# Reading a nanobody interface one mutation at a time

The surface in question belongs to a peptidoglycan-binding domain-containing protein from Actinophytocola sp. The binder, a nanobody, covers a loop running from Gln29 to Glu33 of the target, together with nearby helical residues that include Tyr27, Ala41 and His48. The patch is mixed: Leu30, Val31 and Val32 are greasy, Gln29 and Glu33 are polar or charged, and the loop's backbone can form hydrogen bonds.

Every structure and every verdict on binding here is computed; nothing has been measured in a laboratory.

Target sequence: MADEPDLELGASSEWVSYLQQMLNHHYGQLVVEEHGSYDEATASAVAHFRQQNGLPEGEHVDFVFWDALLGR

Starting nanobody: QVQLQESGGGLVQAGGSLRLSCAASGSISSNFIMTWYRQAPGKQREWVATMLSEDLVTYASSVEGRFTLSRDNAKNTVYLQMNSLKPEDTAVYYCNLFQFKESYWGQGTQVTVSS

The predicted pose of the binder on its target:
């Protein structure tokens, strides 16, 4: 099934870099640096995505977030 | 059908402040995204900050704590307040408006920070 991990502020990994790339793609603009560190900018972009897509409020990434971001 | 006009650039000494404006006219949606980029001579364009909504702004790490975005909805204008300026901030600053999968760019405004 989906293998994307939960991510939150302070995480560092290639999955965080992938998240950042997908966020920038979604917004059509750079909204975060794609450096693989879940920084404050990443948390803010996640929170905004959650608001705009009717997800529960938060600054974290879980499977519902991945499903929405990836169009599943 | 969207026009962007940057203003507020100039020459300032290190430690000083400037406020840039990006005024948008034309068919502007309520869901537009406004982004500032900058480009120094001989360098790649660098992301500075993005206003995702009135309450949600993201900043590049190099400017966080020194630069602040704000918005005047009545004028369709976004402001970039730049404090504690450094010579490294010298660049042409461009605003970008993104709506309905289309990007619009301004002409740029020069910021020069002398030591």

Residues are numbered straight along each chain shown, not by an antibody numbering scheme. Each variant is compared with the parent, meaning the best design so far. The starting nanobody is the first parent. Its framework residue Trp47 packs along the target's Leu30 to Glu33, while CDR2 reaches both the loop and the helical residues.

## 1. Thr58Tyr

What happens when Thr58, in CDR2, becomes tyrosine?

Result: Thr58Tyr is predicted to weaken binding by a wide margin, so the parent stays. In the parent, Thr58 hydrogen-bonds to the backbone of the target's Val31 and packs against Ala41. The model finds no dependable placement for Tyr58. A likely reason is size, since tyrosine is much bulkier than threonine.

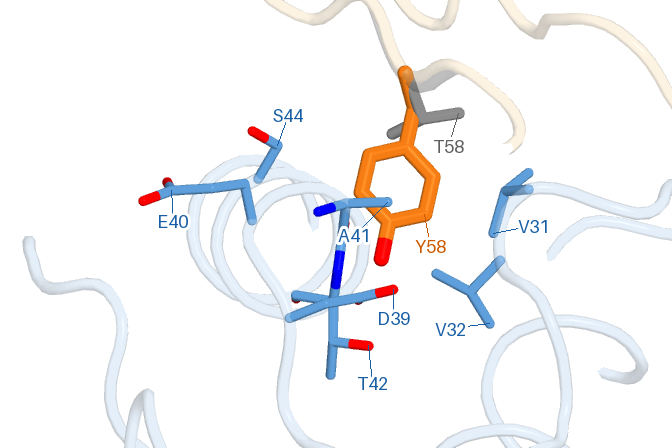
Close-up of Thr58Tyr laid onto the parent's pose, with the old side chain gray, the new one orange and target residues, including Val31 and Ala41, blue. Only one of the repeated predictions is pictured each time, with dashes for its possible hydrogen bonds; the text goes by what most predictions agree on, which may be fewer bonds.

## 2. Leu52Pro with Thr58Ser

How does the parent respond to two CDR2 mutations, Leu52Pro and Thr58Ser?

Result: The pair makes a far poorer predicted binder, and neither mutation is kept. Leu52 had packed on the target's Tyr27, Val31 and His48, and Thr58 had held Val31 and Ala41. Neither replacement is placed reliably. Proline offers less greasy surface than leucine, which may matter, but the two effects cannot be separated.

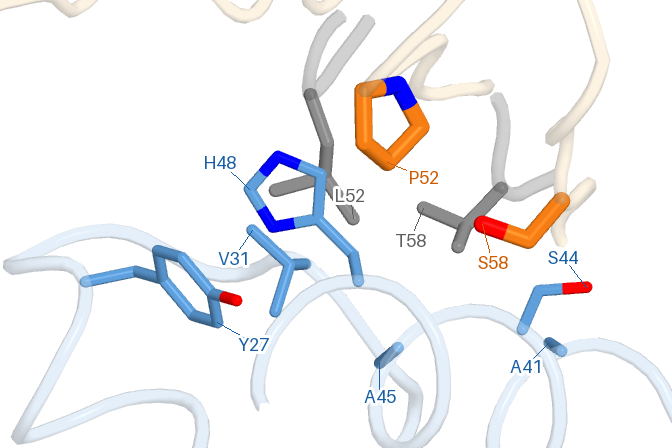
Close-up of Thr58Ser and Leu52Pro, with target residues including Tyr27, Val31, Ala41 and His48.

## 3. Thr35Phe with Thr58Ile

Can Thr35 in CDR1 and Thr58 in CDR2 give way to phenylalanine and isoleucine?

Result: This variant is predicted to bind much more weakly, and the parent is unchanged. Thr35 had hydrogen-bonded to the target's Gln29, and Thr58 to the backbone of Val31. The new side chains have no trustworthy modelled position. Neither can form a hydrogen bond, which probably contributes, though the shares of the two mutations are unknown.

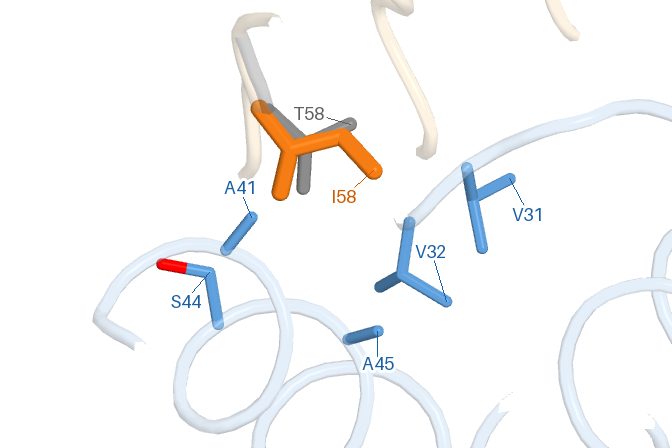
Close-up of Thr58Ile laid onto the parent's pose, with target residues including Val31, Ala41 and Ser44.

## 4. Thr58Asn

What does asparagine do at position 58 of CDR2?

Result: Thr58Asn is a better predicted binder, and it becomes the parent. Threonine's hydrogen bond to the backbone of Val31 and its packing on Ala41 both survive, and Asn58 adds a hydrogen bond to the backbone of the target's Ala41. In CDR3, Asn96 now packs on Gln29. The extra hydrogen bond, from a side chain that remains fairly small and polar, plausibly helps.

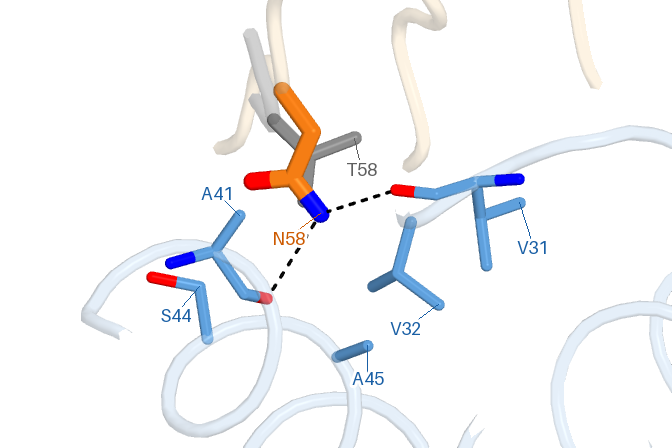
Close-up of Thr58Asn, with target residues including Val31, Val32 and Ala41.

## 5. Ser53Asp with Asn58Phe

Starting from Asn58, what follows from Ser53Asp and Asn58Phe, both in CDR2?

Result: Predicted binding weakens greatly, and Asn58 stays in the parent. Phe58 packs more widely, on the target's Val31, Ala41, Ser44 and Ala45, but both of asparagine's hydrogen bonds go. Position 53 only grazes His48 before and after. Elsewhere, framework Tyr37 loses its hydrogen bond to the backbone of Leu30 and its packing there, and Leu52 loses Ala45. Phenylalanine's lack of polarity may be part of the cause, but Ser53Asp is not ruled out.

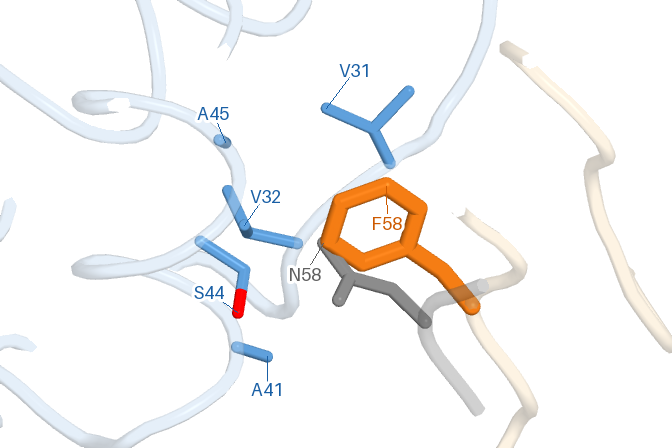
Close-up of Asn58Phe, with target residues including Val31, Ala41, Ser44 and Ala45.

## 6. Leu52Thr

Is threonine a workable substitute for Leu52 in CDR2?

Result: Leu52Thr is a far poorer predicted binder, so leucine remains. In the parent, Leu52 packs on the target's Tyr27, Val31, Ala45 and His48, and its own backbone hydrogen-bonds to His48. The model gives no firm position for Thr52. Threonine is smaller and more polar than leucine, so it likely suits this packing role less well.

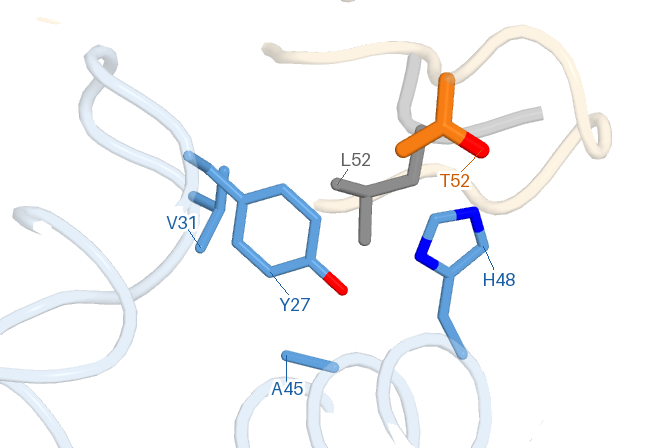
Close-up of Leu52Thr laid onto the parent's pose, with target residues Tyr27, Val31, Ala45 and His48.

## 7. Leu56Ile, Asn58Thr and Tyr59Phe

What is the combined effect of Leu56Ile, Asn58Thr and Tyr59Phe in CDR2?

Result: The triple variant is predicted to strengthen binding, and all three mutations carry forward. Ile56 keeps leucine's packing on the target's Ser44 and His48. Thr58 keeps the bond to the backbone of Val31 and the packing on Ala41, but gives up asparagine's bond to Ala41. Phe59 grazes Ala41, where Tyr59 made no steady contact. In CDR3, Asn96 loses Gln29 and Phe98 loses Tyr27. These contacts do not account for the predicted gain, and no single mutation can claim it.

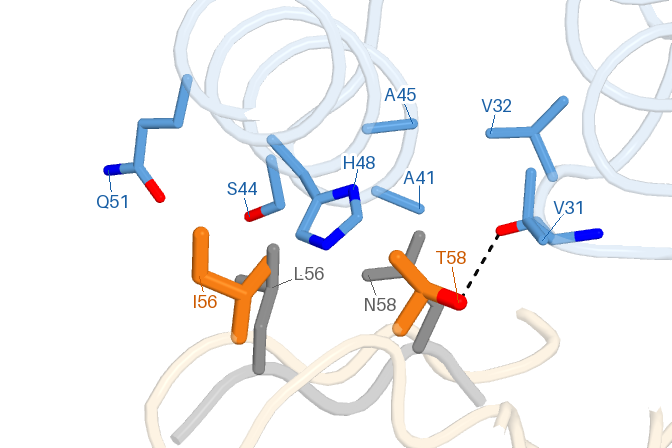
Close-up of Asn58Thr and Leu56Ile, with target residues including Val31, Ala41, Ser44 and His48.

## 8. Val57Lys with Phe98Gly

How do Val57Lys in CDR2 and Phe98Gly in CDR3 perform together?

Result: The variant is predicted to bind more tightly, and both mutations join the parent. Position 57 only skims the target's Ser44, as valine or as lysine. Phe98 had packed on Gly28 and Gln29, whereas Gly98 has just a slight touch on Gln29. Contact is therefore lost while the prediction improves, which the contacts leave unexplained. The two mutations are not tested apart.

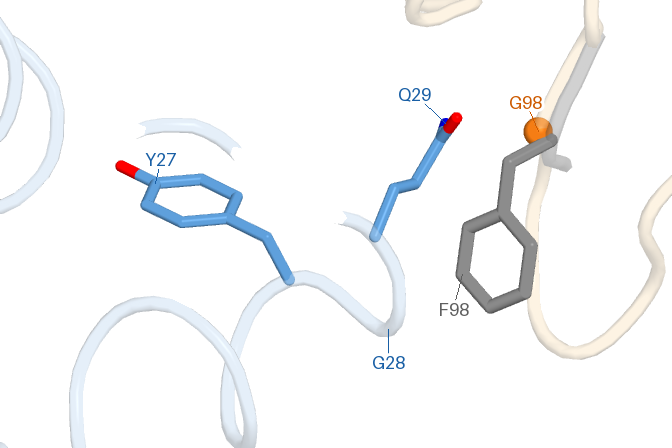
Close-up of Phe98Gly, with target residues Tyr27, Gly28 and Gln29.

## 9. Thr50Ser with Ser53Val

Do Thr50Ser and Ser53Val, two CDR2 mutations, improve on the parent?

Result: They are predicted to weaken binding severely, and the parent holds. Ser50 retains threonine's hydrogen bond to the backbone of the target's Leu30 and its packing on Val31. Val53 now packs on His48, which Ser53 merely grazed. Nearby, Leu52 gains packing on Val31 but loses its backbone hydrogen bond to His48. That loss may contribute, though it seems modest beside so large a predicted drop.

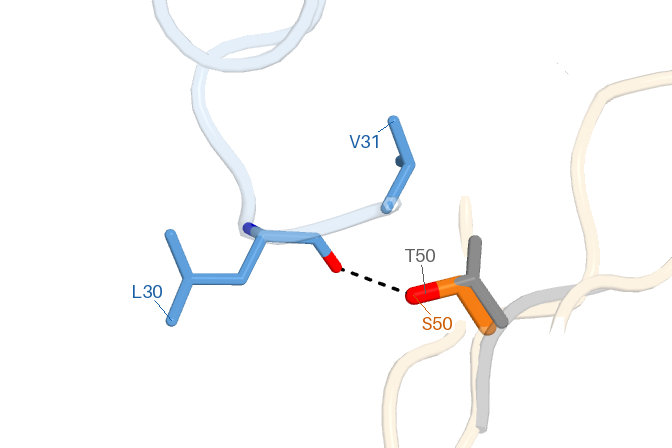
Close-up of Thr50Ser, with target residues Leu30 and Val31.

## 10. Thr50Leu, Ile56Val and Leu97Tyr

What becomes of the parent with Thr50Leu and Ile56Val in CDR2 and Leu97Tyr in CDR3?

Result: This is a much poorer predicted binder, and none of the three is kept. Thr50 had hydrogen-bonded to the backbone of the target's Leu30 and packed on Val31, Ile56 had packed on Ser44 and His48, and Leu97 had lightly touched Gln29. No replacement has a clear modelled placement. Leucine cannot supply threonine's hydrogen bond, a plausible factor among three untested separately.

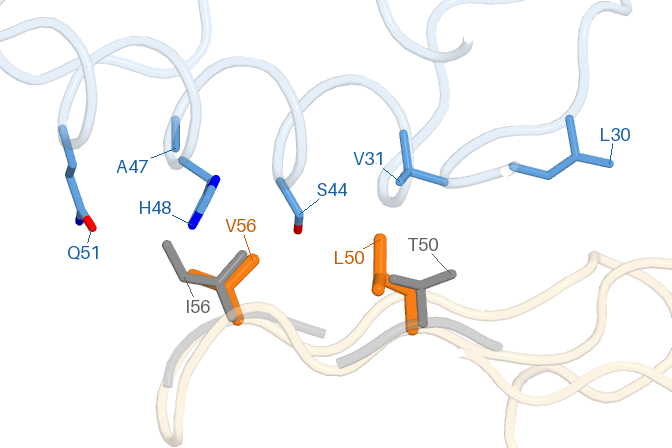
Close-up of Ile56Val and Thr50Leu laid onto the parent's pose, with target residues including Leu30, Val31, Ser44 and His48.

## 11. Leu52His

Would histidine serve at position 52 of CDR2?

Result: Leu52His is predicted to bind far more weakly, and Leu52 stays. Leucine packs on the target's Tyr27, Ala45 and His48, with a backbone hydrogen bond to His48. Where His52 would sit is unclear in the model. Its more polar side chain is probably a poorer match for leucine's packing role.

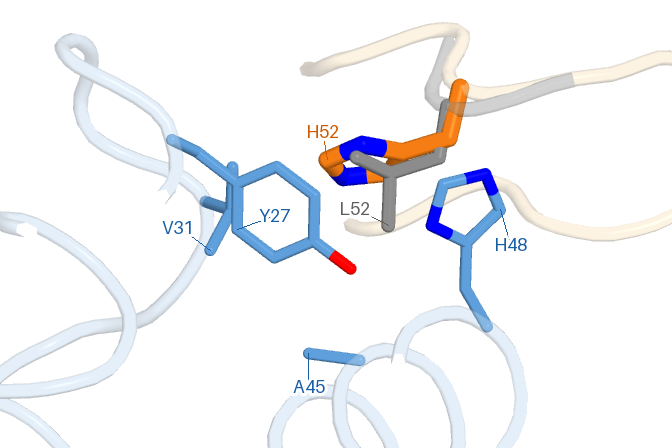
Close-up of Leu52His laid onto the parent's pose, with target residues Tyr27, Val31, Ala45 and His48.

## 12. Ile33Tyr

What does tyrosine bring to position 33 in CDR1?

Result: Ile33Tyr is a far poorer predicted binder, and the parent is retained. Like Ile33, Tyr33 packs on the target's Tyr27, and it adds a hydrogen bond to Gln52. Nothing in these contacts explains the predicted loss, a reminder that an added bond need not mean a better design.

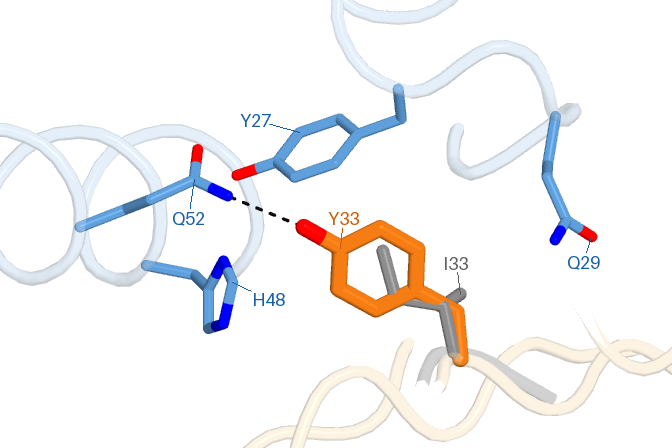
Close-up of Ile33Tyr, with target residues Tyr27, Gln29, His48 and Gln52.

## 13. Leu52Phe with Gly98Arg

How does the parent fare with Leu52Phe in CDR2 and Gly98Arg in CDR3?

Result: Predicted binding falls sharply, and neither mutation is adopted. Leu52 had packed on the target's Tyr27, Ala45 and His48 and made its backbone bond to His48, while Gly98 had only brushed Gln29. The new residues cannot be placed with any assurance. Both are larger than what they replace, which may be hard to accommodate, but their effects are entangled.

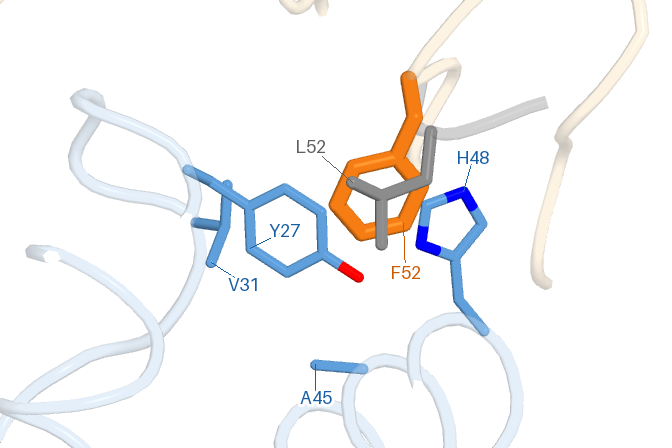
Close-up of Leu52Phe, with target residues Tyr27, Val31, Ala45 and His48.

## 14. Ile56Ser, Lys57Thr and Thr58Ile

What do three neighboring CDR2 mutations, Ile56Ser, Lys57Thr and Thr58Ile, do together?

Result: They are predicted to weaken binding strongly, so the parent keeps all three original residues. Ser56 still packs on the target's His48 but not Ser44, and Thr57 loses lysine's faint touch on Ser44. Ile58 packs on Val31, Ala41, Ser44 and Ala45, yet Thr58's hydrogen bond to the backbone of Val31 is gone. Tyr37 loses its contacts with Leu30, and Thr50 its packing on Val31, while Ile33 gains Gln29. Isoleucine's inability to replace that hydrogen bond may contribute.

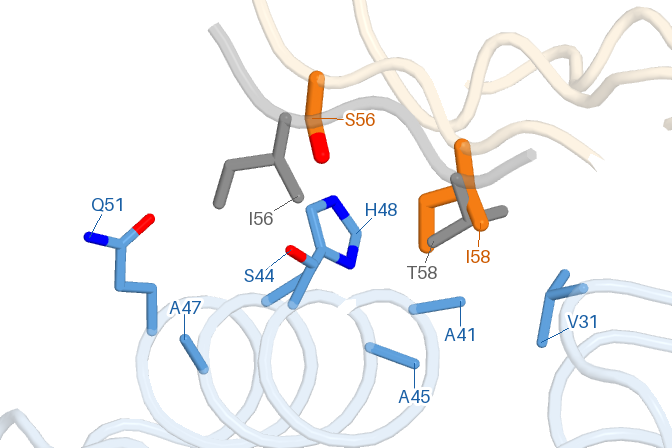
Close-up of Thr58Ile and Ile56Ser, with target residues including Val31, Ala41, Ser44 and His48.

## 15. Thr50Pro

Can proline take the place of Thr50 in CDR2?

Result: Thr50Pro is predicted to bind much more weakly, and threonine stays. Thr50 hydrogen-bonds to the backbone of the target's Leu30 and packs on Val31. Pro50 has no reliable modelled contacts. Its side chain cannot form a hydrogen bond, which is a reasonable explanation.

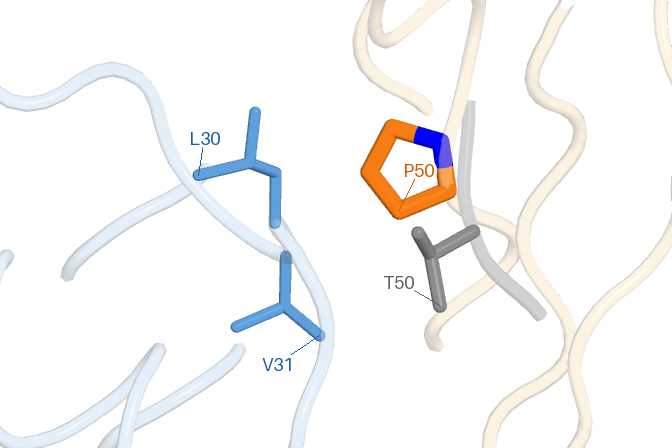
Close-up of Thr50Pro, with target residues Leu30 and Val31.

## 16. Ser53Pro with Phe59Leu

What follows from Ser53Pro and Phe59Leu, both in CDR2?

Result: The pair is a far poorer predicted binder, and the parent is unchanged. The mutated positions look much as before: 53 grazes the target's His48 and 59 grazes Ala41. The differences lie nearby. Tyr37 loses its hydrogen bond to the backbone of Leu30, and Leu52 loses both its packing on Ala45 and its backbone bond to His48, while Ile33 gains packing on Gln29. These losses may contribute, but they cannot be assigned to either mutation.

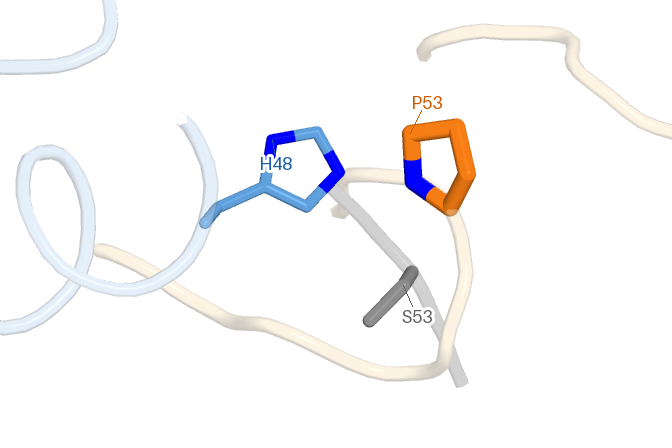
Close-up of Ser53Pro, with the target residue His48.

## 17. Thr50Arg, Thr58Leu and Gly98His

How does the parent take Thr50Arg and Thr58Leu in CDR2 with Gly98His in CDR3?

Result: Binding is predicted to weaken by a large amount, and all three are dropped. Thr50 and Thr58 had bonded to the backbones of the target's Leu30 and Val31 respectively, and Gly98 had slightly touched Gln29. The model leaves the new side chains without a settled position. All are larger than the originals, so crowding is possible, with no way to say where it matters most.

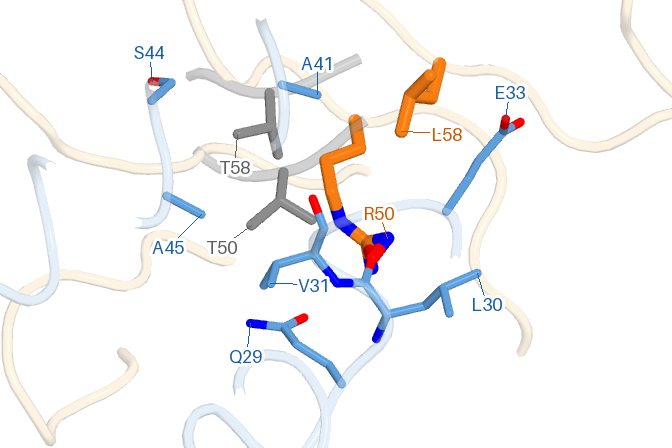
Close-up of Thr50Arg and Thr58Leu, with target residues including Leu30, Val31, Glu33 and Ala41.

## 18. Ile33Ser, Thr35Tyr and Ser53Gly

What is the effect of Ile33Ser and Thr35Tyr in CDR1 with Ser53Gly in CDR2?

Result: The combination is a much poorer predicted binder, and the parent stands. Ile33 had packed on the target's Tyr27, Thr35 had hydrogen-bonded to Gln29, and Ser53 had grazed His48. None of the replacements is modelled in a dependable place. Serine is smaller and more polar than isoleucine, so weaker packing on Tyr27 may play a part, but the three are not separated.

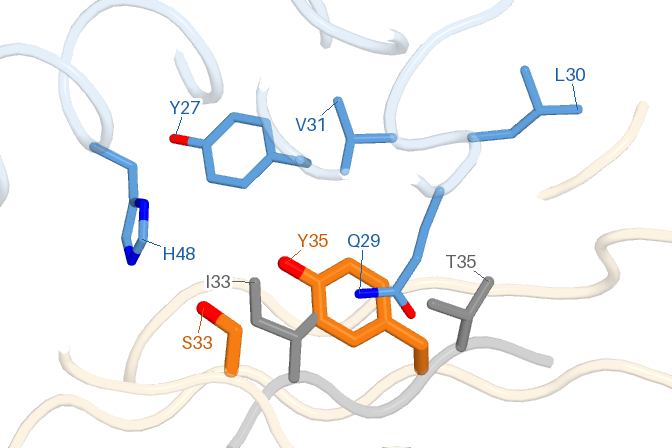
Close-up of Thr35Tyr and Ile33Ser, with target residues including Tyr27, Gln29 and His48.

## The best design

The best design overall is the variant that added Val57Lys and Phe98Gly. It differs from the starting nanobody by Leu56Ile, Val57Lys, Tyr59Phe and Phe98Gly, with threonine back at position 58, and is predicted to bind far more tightly than the start.

Final nanobody: QVQLQESGGGLVQAGGSLRLSCAASGSISSNFIMTWYRQAPGKQREWVATMLSEDIKTFASSVEGRFTLSRDNAKNTVYLQMNSLKPEDTAVYYCNLGQFKESYWGQGTQVTVSS

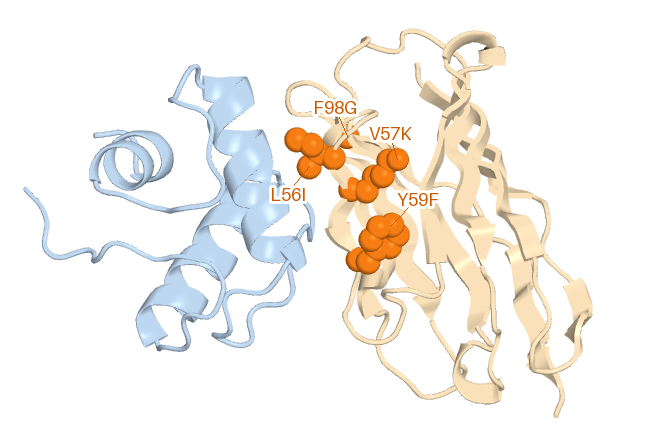
The whole final complex, with the target pale blue, the binder pale orange and the side chains that differ from the start shown as orange spheres.

## What this target wants from a binder

The predictions favor a CDR2 that combines one well-fitted greasy residue with small polar ones. Leu52 is the clearest case: it packs on the target's Tyr27, Ala45 and His48, and threonine or histidine alone is predicted to be much worse. Proline and phenylalanine also do poorly, though each was tried with another mutation.

Position 58 favors a compact side chain that can hydrogen-bond to the backbone of Val31. Threonine and asparagine both serve. Tyrosine alone fares badly, as do phenylalanine, isoleucine and leucine in combinations. Serine remains unresolved, because it was tried only beside Leu52Pro.

Thr50 bonds to the backbone of Leu30 and is best kept. Proline alone is predicted to be harmful, while serine, leucine and arginine appear only in poorer combinations. In CDR1, Ile33 packs on Tyr27 and is favored over tyrosine; Thr35 offers a hydrogen bond to Gln29, though its replacements were never isolated. Ile56 suits Ser44 and His48, but its benefit over leucine is not separated from its companions. Every change to Ser53 accompanies a poorer prediction, always alongside another mutation, so caution is sensible there.

Framework residues Tyr37, Trp47 and Ser61 also meet the loop from Leu30 to Glu33. They were never mutated, so their importance is inferred from contacts alone. Lys57 and Gly98 are worth keeping as a pair, for reasons the contacts do not reveal. Above all, the predictions warn against trading a hydrogen bond to the loop's backbone for broader greasy packing, and against judging a mutation by its contact list alone.